Side-chain changes in a nanobody designed against a Paenibacillus IDEAL domain-containing protein

Target sequence: MNTSSDLTLWMTEFLRSTDQHKKLLIQEARSLADAVLLDSIRFHLALRDKLHLLQTSGNEPYSSIHNAQAS

Starting nanobody (VHH) sequence: DVQLVESGGGLVQAGGSLGLSCAASGTISDYNIMGWYRQAPGKQREMVATSKKGKTPIYADSAKGRFTISRDNAKNTVYLQMNSLKPEDTAVYYCNYLTARRGSSFRRYWGQGTQVTVSS

Predicted starting complex, target first:
């Protein structure tokens, strides 16, 4: 069983994606709650000065109301 | 291992609707995320919607308000209802199953994909 292969594939797709899609992939990774994946995400975003992508709603004033989807 | 069976793709006119279905079988854990990604010609595969038991679904901005993901946990099946379809929704839609295993590893499984084509 090669778990590093799955991580490598996930991170490759993540790093190629647009910043907007990265935000969705971060939400998926948080839902999965895999510590190794979350640590890898943080490390690579820090290297690229993109840690701000880890913020959820405070930086999207109008769209966070719409993105939260009133039930 | 996990096997995914997709259905529901096809050709539809703009403004129309399609429903996609994906059933998971095999070694199913209670701790999983199921959902849909899509890949249009010349583009990277992108998330459309994902669902985890007990959590609010995640939707891409392009899907919000038009697509609805739902889940039947007893059948390990995820559904995507797509309404108000546009030509830019044309893509291969892939079912996705993602689970974390104890010991800090995760596994991701993909379906074969189903073509959705929206004509004007």
């Amino acid at each position: 069983m090669n778990t590093s292969s799955d991580l490598t594939l996930w991170m490759t797709e993540f790093l190629r994606s647009t910043d907007q899609h990265k935000k969705l992939l971060i939400q998926e990774a948080r839902s999965l709650a895999d510590a190794v994946l979350l640590d890898s995400i943080r490390f690579h975003l820090a290297l690229r000065d993109k840690l701000h992508l880890l913020q959820t709603s405070g930086n999207e004033p109008y769209s966070s109301i719409h993105n939260a989807q009133a039930s | 291992d996990v096997q995914l069976v997709e259905s529901g793709g096809g050709l539809v006119q703009a403004g129309g609707s399609l429903g996609l279905s994906c059933a998971a079988s095999g070694t199913i854990s209670d701790y999983n995320i199921m959902g849909w990604y899509r890949q249009a010609p010349g583009k990277q595969r992108e998330m459309v919607a994902t669902s985890k038991k007990g959590k609010t679904p995640i939707y891409a901005d392009s899907a919000k308000g038009r697509f609805t993901i739902s889940r039947d946990n007893a059948k390990n099946t995820v559904y995507l209802q797509m309404n108000s379809l546009k030509p830019e929704d044309t893509a291969v839609y892939y079912c996705n199953y993602l689970t974390a295993r104890r010991g800090s590893s995760f596994r991701r499984y993909w379906g074969q994909g189903t073509q959705v084509t929206v004509s004007s």

The site was a largely helical surface between target Thr3 and Leu37. Nanobody CDR1 lay against target Ser31 and Leu32, and CDR2 met Gln27 and Ser31. Framework residues Tyr37 and Met47 covered target His21, Leu24, Leu25 and Glu28, while CDR3 reached a hydrophobic patch of target Leu7, Trp10, Leu32 and Leu37 and the acidic Asp6 and Glu28.

All structures and outcomes were computed, and statements about binding describe the quality of a predicted interface, without experimental support. Each mutant was made from, and compared with, the best design up to that point, called the reference. All changes were in the nanobody, and numbering runs sequentially along each chain rather than by an antibody scheme.

1. Lys52Pro replaced a CDR2 lysine that hydrogen-bonded to the backbone of target Ser31. The modelled interface deteriorated sharply, and the starting design remained the reference. The mutant could not be placed reliably on the target. Proline cannot donate a hydrogen bond and also restricts the backbone, so either the missing bond or a distorted CDR2 may have been responsible.

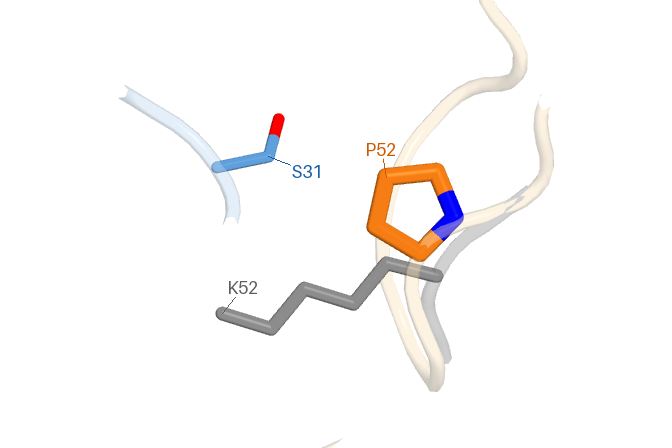
Lys52Pro laid onto the reference pose near target Ser31, with the old side chain in gray, the new one in orange and the target in blue. In every panel, a dashed line is a polar contact in that particular model; some don't hold up in repeat predictions, and the text doesn't count them.

2. Arg101Asp reversed the charge of a CDR3 residue that had no steady contact with the target. The mutant was predicted to bind worse and was set aside. No dependable binding geometry emerged, so contacts offered no explanation. An added carboxylate may have been poorly suited to a site already bearing several acidic residues.

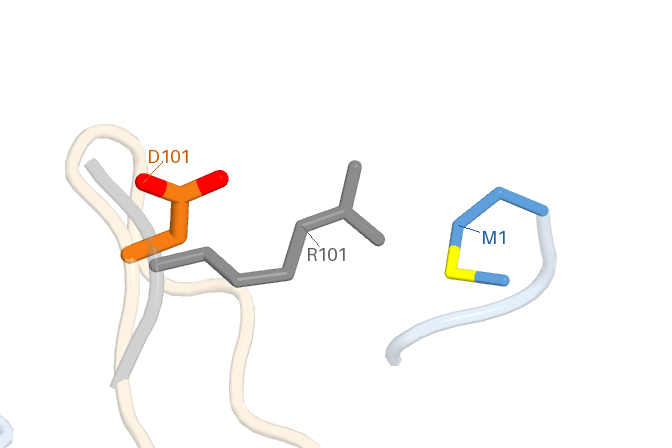
Arg101Asp superimposed on the reference pose, with target Met1.

3. Ile33Val shortened a CDR1 side chain that rested against target Ser31 and Leu32. The modelled interface improved, and this mutant became the reference. Val33 kept both contacts, while nanobody Tyr37 and Thr50 gained packing against target Glu28, and nanobody Ala100 against target Asp34. Nanobody Lys52 lost its hydrogen bond to the Ser31 backbone, and nanobody Arg108 its salt bridge with Glu28. Removing a methyl group while keeping a branched, nonpolar side chain probably let the neighboring surfaces settle closer together.

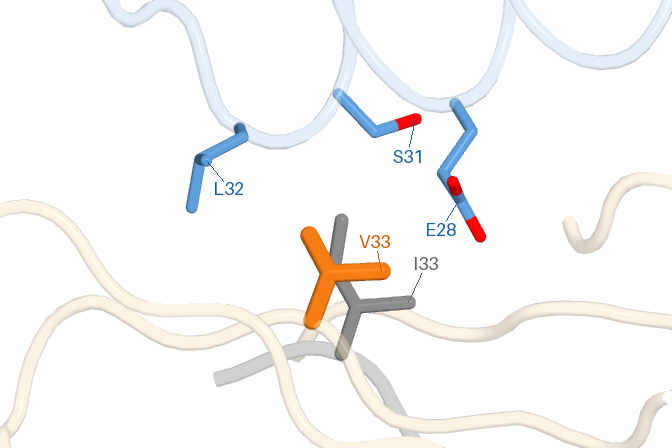
Ile33Val beside target Glu28, Ser31 and Leu32.

4. Asn32Val altered the adjacent CDR1 residue, which made no persistent target contact. The result was a large predicted loss, and the change was dropped. Val32 did not engage the target either. The Lys52 hydrogen bond and Arg108 salt bridge of the starting nanobody returned, but its Thr50, Asp61 and Ala100 lost their contacts with target Glu28, Gln20 and Asp34, respectively. The effect appeared indirect, perhaps because Asn32 helped to shape CDR1.

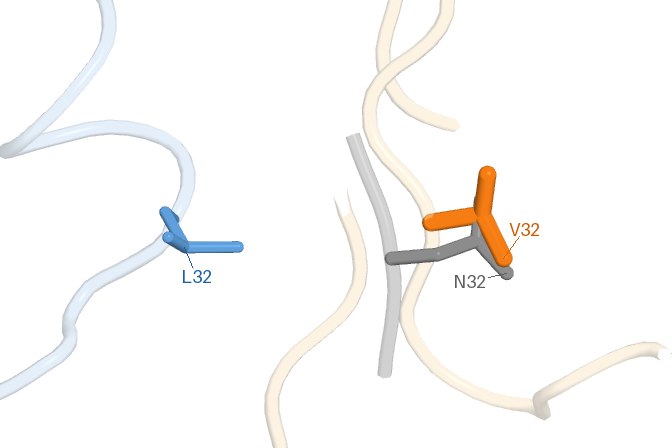
Asn32Val with target Leu32.

5. Ile58Val trimmed the CDR2 side chain that lay against target Gln27. This was computed to be strongly unfavorable, and the reference kept Ile58. The model gave no trustworthy arrangement of the complex. Because valine preserves the branching of isoleucine but lacks its reach, the extra carbon may have been needed to fill the space beside Gln27.

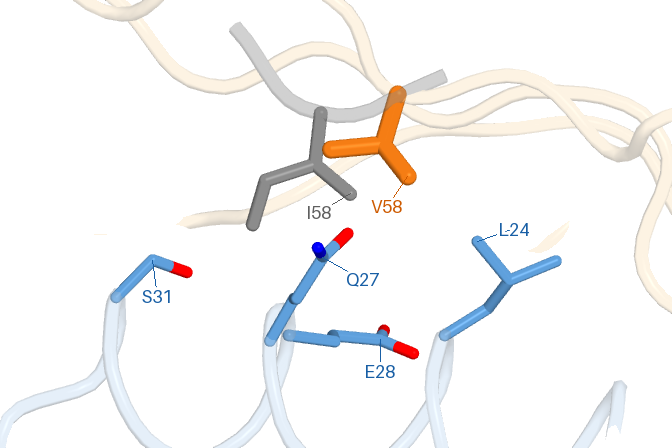
Ile58Val among target Leu24, Gln27, Glu28 and Ser31.

6. Arg107Asn replaced a CDR3 arginine that formed a salt bridge with target Asp6. The mutant was predicted to bind far worse and was not retained. Its position on the target was uncertain. Asparagine is short and neutral and cannot form the ion pair, which may have helped to hold CDR3 at this end of the site.

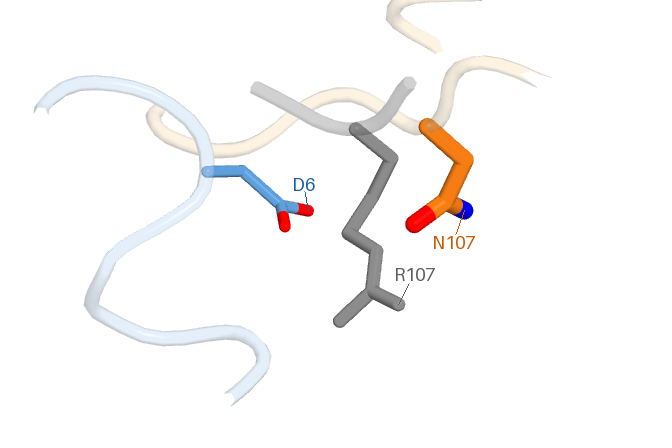
Arg107Asn with target Asp6.

7. Ile58Asn put a polar amide in place of the isoleucine touching target Gln27. The change was predicted to destabilize the complex greatly, leaving the reference as it was. No well-defined binding mode was found. Although asparagine could in principle hydrogen-bond to glutamine, the result suggested that this position depended on nonpolar packing.

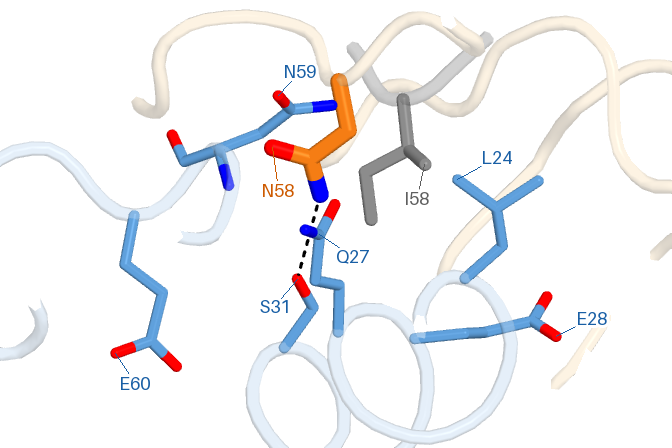
Ile58Asn with target residues including Leu24, Gln27, Glu28 and Ser31.

8. Arg108Leu removed a CDR3 arginine that, in the current reference, formed a salt bridge with target Glu13, lay against target Asp6 and Trp10, and hydrogen-bonded to Asp6 through its own backbone. A large predicted loss followed, and Arg108 was kept. The mutant had no reliable placement. Leucine offers nonpolar surface, but it probably could not stand in for the length and positive charge needed to pair with Glu13.

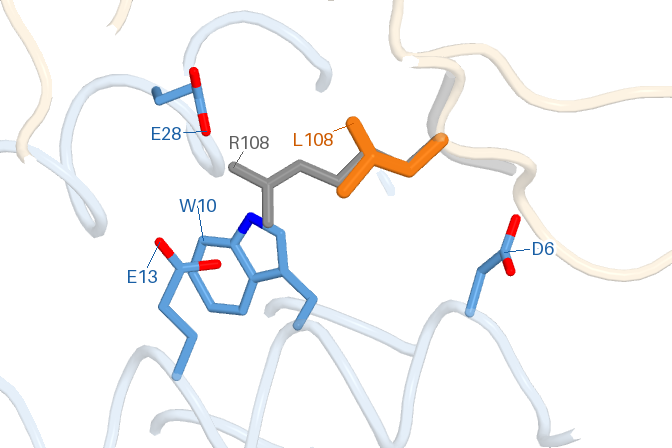
Arg108Leu laid onto the reference pose near target Asp6, Trp10, Glu13 and Glu28.

9. Phe106Trp enlarged the CDR3 ring that sat among target Asp6, Leu7, Trp10, Leu32 and Leu37. The modelled interface deteriorated severely, and the mutant was discarded. Its contacts could not be assigned with confidence. The indole was plausibly too bulky for a hydrophobic pocket that accommodated a phenyl ring.

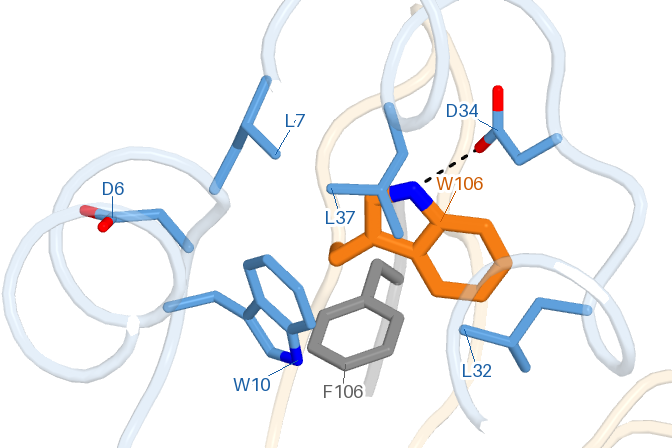
Phe106Trp among target Asp6, Leu7, Trp10, Leu32, Asp34 and Leu37.

10. Ile58Leu exchanged the residue contacting target Gln27 for its isomer. Predicted binding was much worse, so isoleucine stayed. The model again failed to settle on a credible complex. Since leucine matches isoleucine in size and is similarly hydrophobic, the position of the branch seemed to matter, either for fit against the target or for the local conformation of the nanobody.

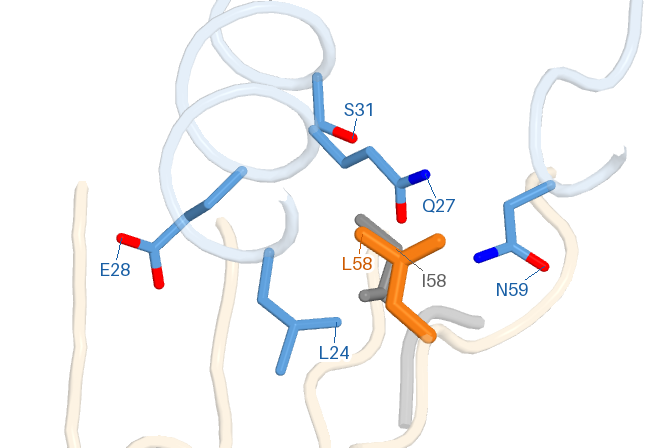
Ile58Leu with target Leu24, Gln27, Glu28, Ser31 and Asn59.

11. Ala100Ser added a hydroxyl to a small CDR3 residue that touched target Leu32 and Asp34. The change was computed to be favorable, and Ile33Val + Ala100Ser became the reference. Ser100 preserved both contacts and added a hydrogen bond to Asp34, while nanobody Glu46 lost its contact with target His21. The predicted gain most likely came from giving the acidic loop residue a hydrogen-bond partner with little added bulk.

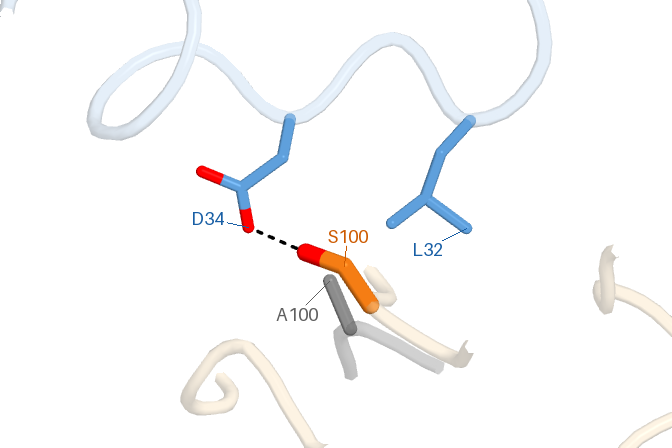
Ala100Ser beside target Leu32 and Asp34.

12. Arg108Lys substituted another basic residue for the arginine that paired with target Glu13, lay on target Trp10 and bonded through its backbone to target Asp6. The mutant was predicted to bind worse and was not carried forward. Lys108 kept the Asp6 and Trp10 contacts, and the backbone of nanobody Phe106 gained a hydrogen bond to target Asp34, but the Glu13 salt bridge disappeared. Charge alone was apparently insufficient without the longer reach and broad guanidinium group of arginine.

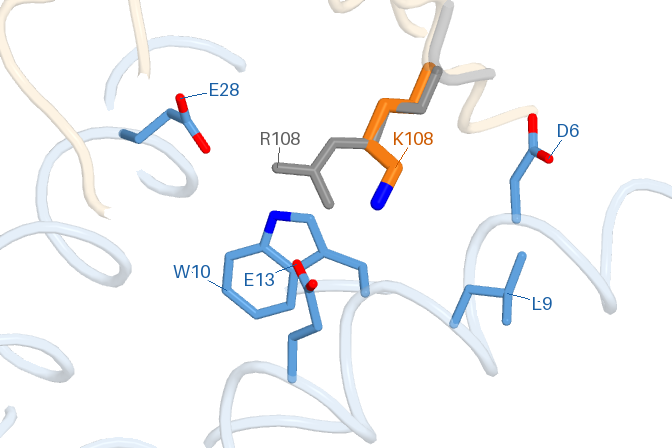
Arg108Lys near target Asp6, Leu9, Trp10, Glu13 and Glu28.

13. Arg108Tyr placed an aromatic ring where arginine had contacted target Asp6, Trp10 and Glu13. This was computed to be highly unfavorable, and the reference stood. No convincing orientation on the target was obtained. Tyrosine might stack against tryptophan, but any such packing presumably failed to compensate for the absent charge opposite Glu13.

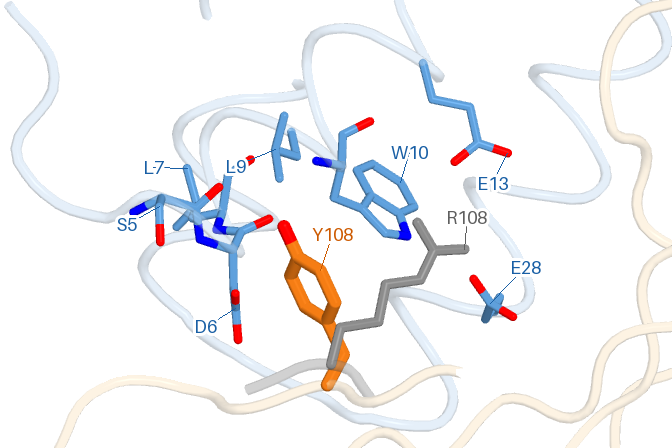
Arg108Tyr superimposed on the reference pose, with target residues including Asp6, Trp10, Glu13 and Glu28.

14. Phe106Lys introduced a flexible, charged chain in place of the ring surrounded by target Asp6, Leu7, Trp10, Leu32 and Leu37. The predicted loss was large, and Phe106 was retained. The geometry of the mutant complex remained unresolved. Despite the nearby Asp6, the pocket was mostly nonpolar, so lysine probably filled it poorly and carried a charge that was costly to bury.

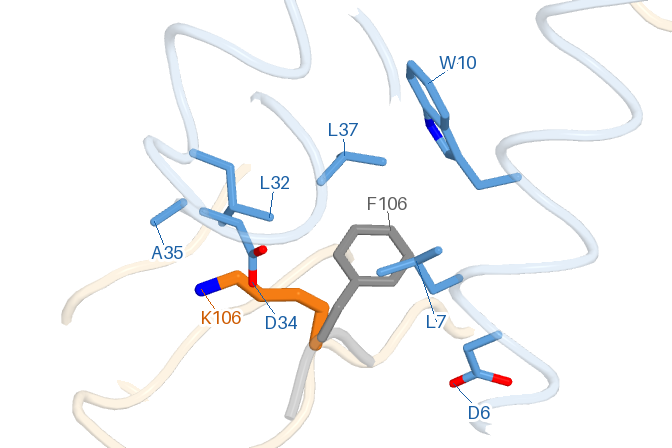
Phe106Lys laid onto the reference pose, with target residues including Asp6, Leu7, Trp10, Leu32 and Leu37.

15. Arg108Glu reversed the charge of the residue that bridged to target Glu13 and contacted target Asp6 and Trp10. It was predicted to destabilize the complex severely and was rejected. The nanobody could not be positioned with confidence. Repulsion from Glu13 and Asp6 was a likely contributor, although the neutral replacements had already suggested that losing the positive charge was damaging in itself.

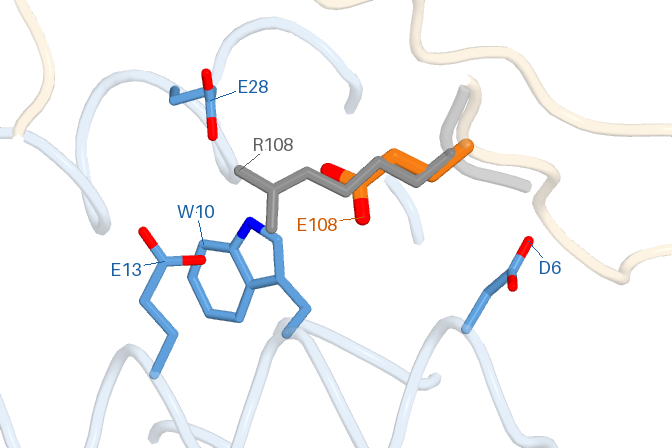
Arg108Glu overlaid on the reference pose near target Asp6, Trp10, Glu13 and Glu28.

16. Ile58Met replaced the branched side chain against target Gln27 with a longer, unbranched one. The modelled interface deteriorated, and the reference was unchanged. Met58 still touched Gln27 and no other contact shifted, so the contacts did not explain the loss. Flexible methionine may have approximated the shape of isoleucine better than valine, leucine or asparagine, which would account for its milder penalty.

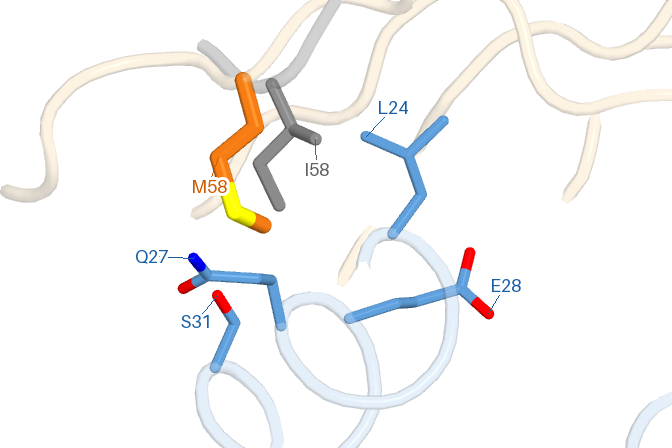
Ile58Met among target Leu24, Gln27, Glu28 and Ser31.

17. Tyr31Ser removed a CDR1 ring that rested on target Leu32 and hydrogen-bonded to its backbone. Predicted binding was essentially unchanged, and the reference kept Tyr31. The new serine made no lasting target contact, but nanobody Lys52 regained its hydrogen bond to the backbone of target Ser31. Either the tyrosine contributed little or the restored bond offset its removal.

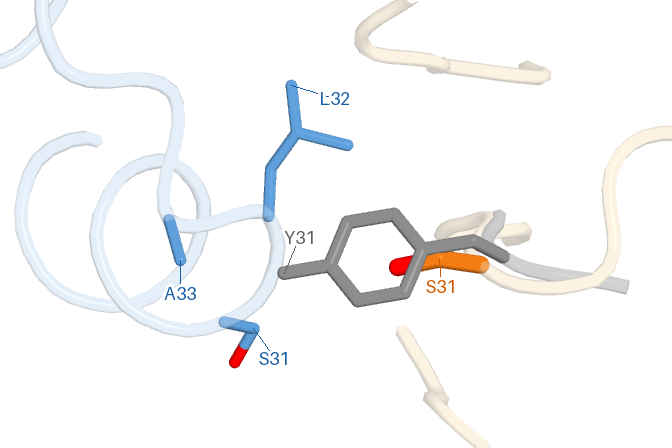
Nanobody Tyr31Ser beside target Ser31, Leu32 and Ala33.

18. Phe106Tyr added a hydroxyl to the ring lodged among target Asp6, Leu7, Trp10, Leu32 and Leu37. The mutant was predicted to bind far worse and was set aside. Tyr106 touched and hydrogen-bonded to target Asp34 and kept Asp6, Leu7 and Leu37, but lost Trp10 and Leu32. In the nanobody, Tyr31 also let go of target Leu32 and Tyr37 of target Leu25, while Arg108 regained its salt bridge with target Glu28. Accommodating the hydroxyl apparently displaced the ring, at a cost in hydrophobic packing that the new polar contacts did not repay.

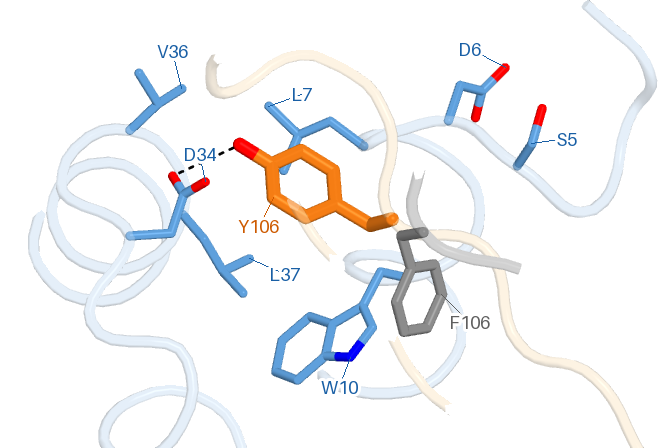
Phe106Tyr with target residues including Asp6, Leu7, Trp10, Asp34 and Leu37.

19. Val33His put a larger, polar ring at the CDR1 position lying against target Ser31 and Leu32. The modelled interface deteriorated greatly, and Val33 stayed. His33 kept both contacts and hydrogen-bonded to Ser31, and nanobody Lys52 traded its packing on Ser31 for a bond to that residue's backbone. Nanobody Glu46 and Arg108 regained contacts with target His21 and Glu28, whereas nanobody Tyr31 and Thr50 lost packing against target Leu32 and Glu28, respectively. This partly reversed the rearrangement seen with Ile33Val, suggesting that bulk here prevented close seating.

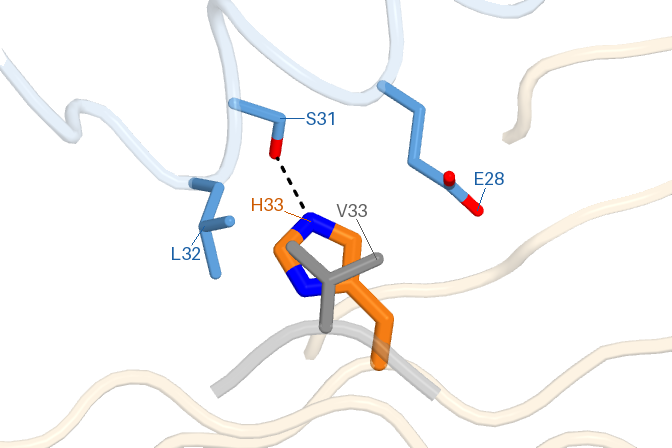
Val33His beside target Glu28, Ser31 and Leu32.

The best design overall was Ile33Val + Ala100Ser. It was predicted to bind far better than the starting nanobody, although confidence in its modelled interface was only moderate.

Final sequence: DVQLVESGGGLVQAGGSLGLSCAASGTISDYNVMGWYRQAPGKQREMVATSKKGKTPIYADSAKGRFTISRDNAKNTVYLQMNSLKPEDTAVYYCNYLTSRRGSSFRRYWGQGTQVTVSS

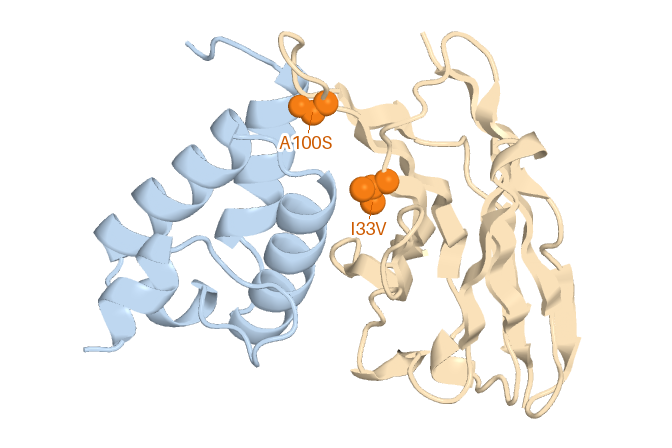
The final complex, with the target in pale blue, the nanobody in pale orange and the Val33 and Ser100 side chains as orange spheres.

Taken together, the predictions favored a binder anchored through CDR3. Position 106 called for phenylalanine in the pocket of target Leu7, Trp10, Leu32 and Leu37, where larger, hydroxylated and charged replacements all fared much worse. Arginine was preferred at 107, opposite target Asp6, and at 108, where it lay on target Trp10 and reached Glu13. A small hydrogen-bond donor, serine, suited position 100 beside target Asp34. Outside CDR3, the models favored compact valine at 33 against target Ser31 and Leu32, and isoleucine at 58 against target Gln27. Nanobody Tyr37, Met47, Thr50 and Leu98 surrounded target Glu28 but were never varied, while Tyr31 could be exchanged for serine with little predicted effect.

The predictions argued against proline at nanobody position 52, valine at 32 and acidic residues at 101 or 108, even though positions 32 and 101 had no steady target contact. They favored an added hydrogen bond where the surrounding packing survived, as with Ser100, and disfavored one that came at the expense of that packing, as with Tyr106 and His33.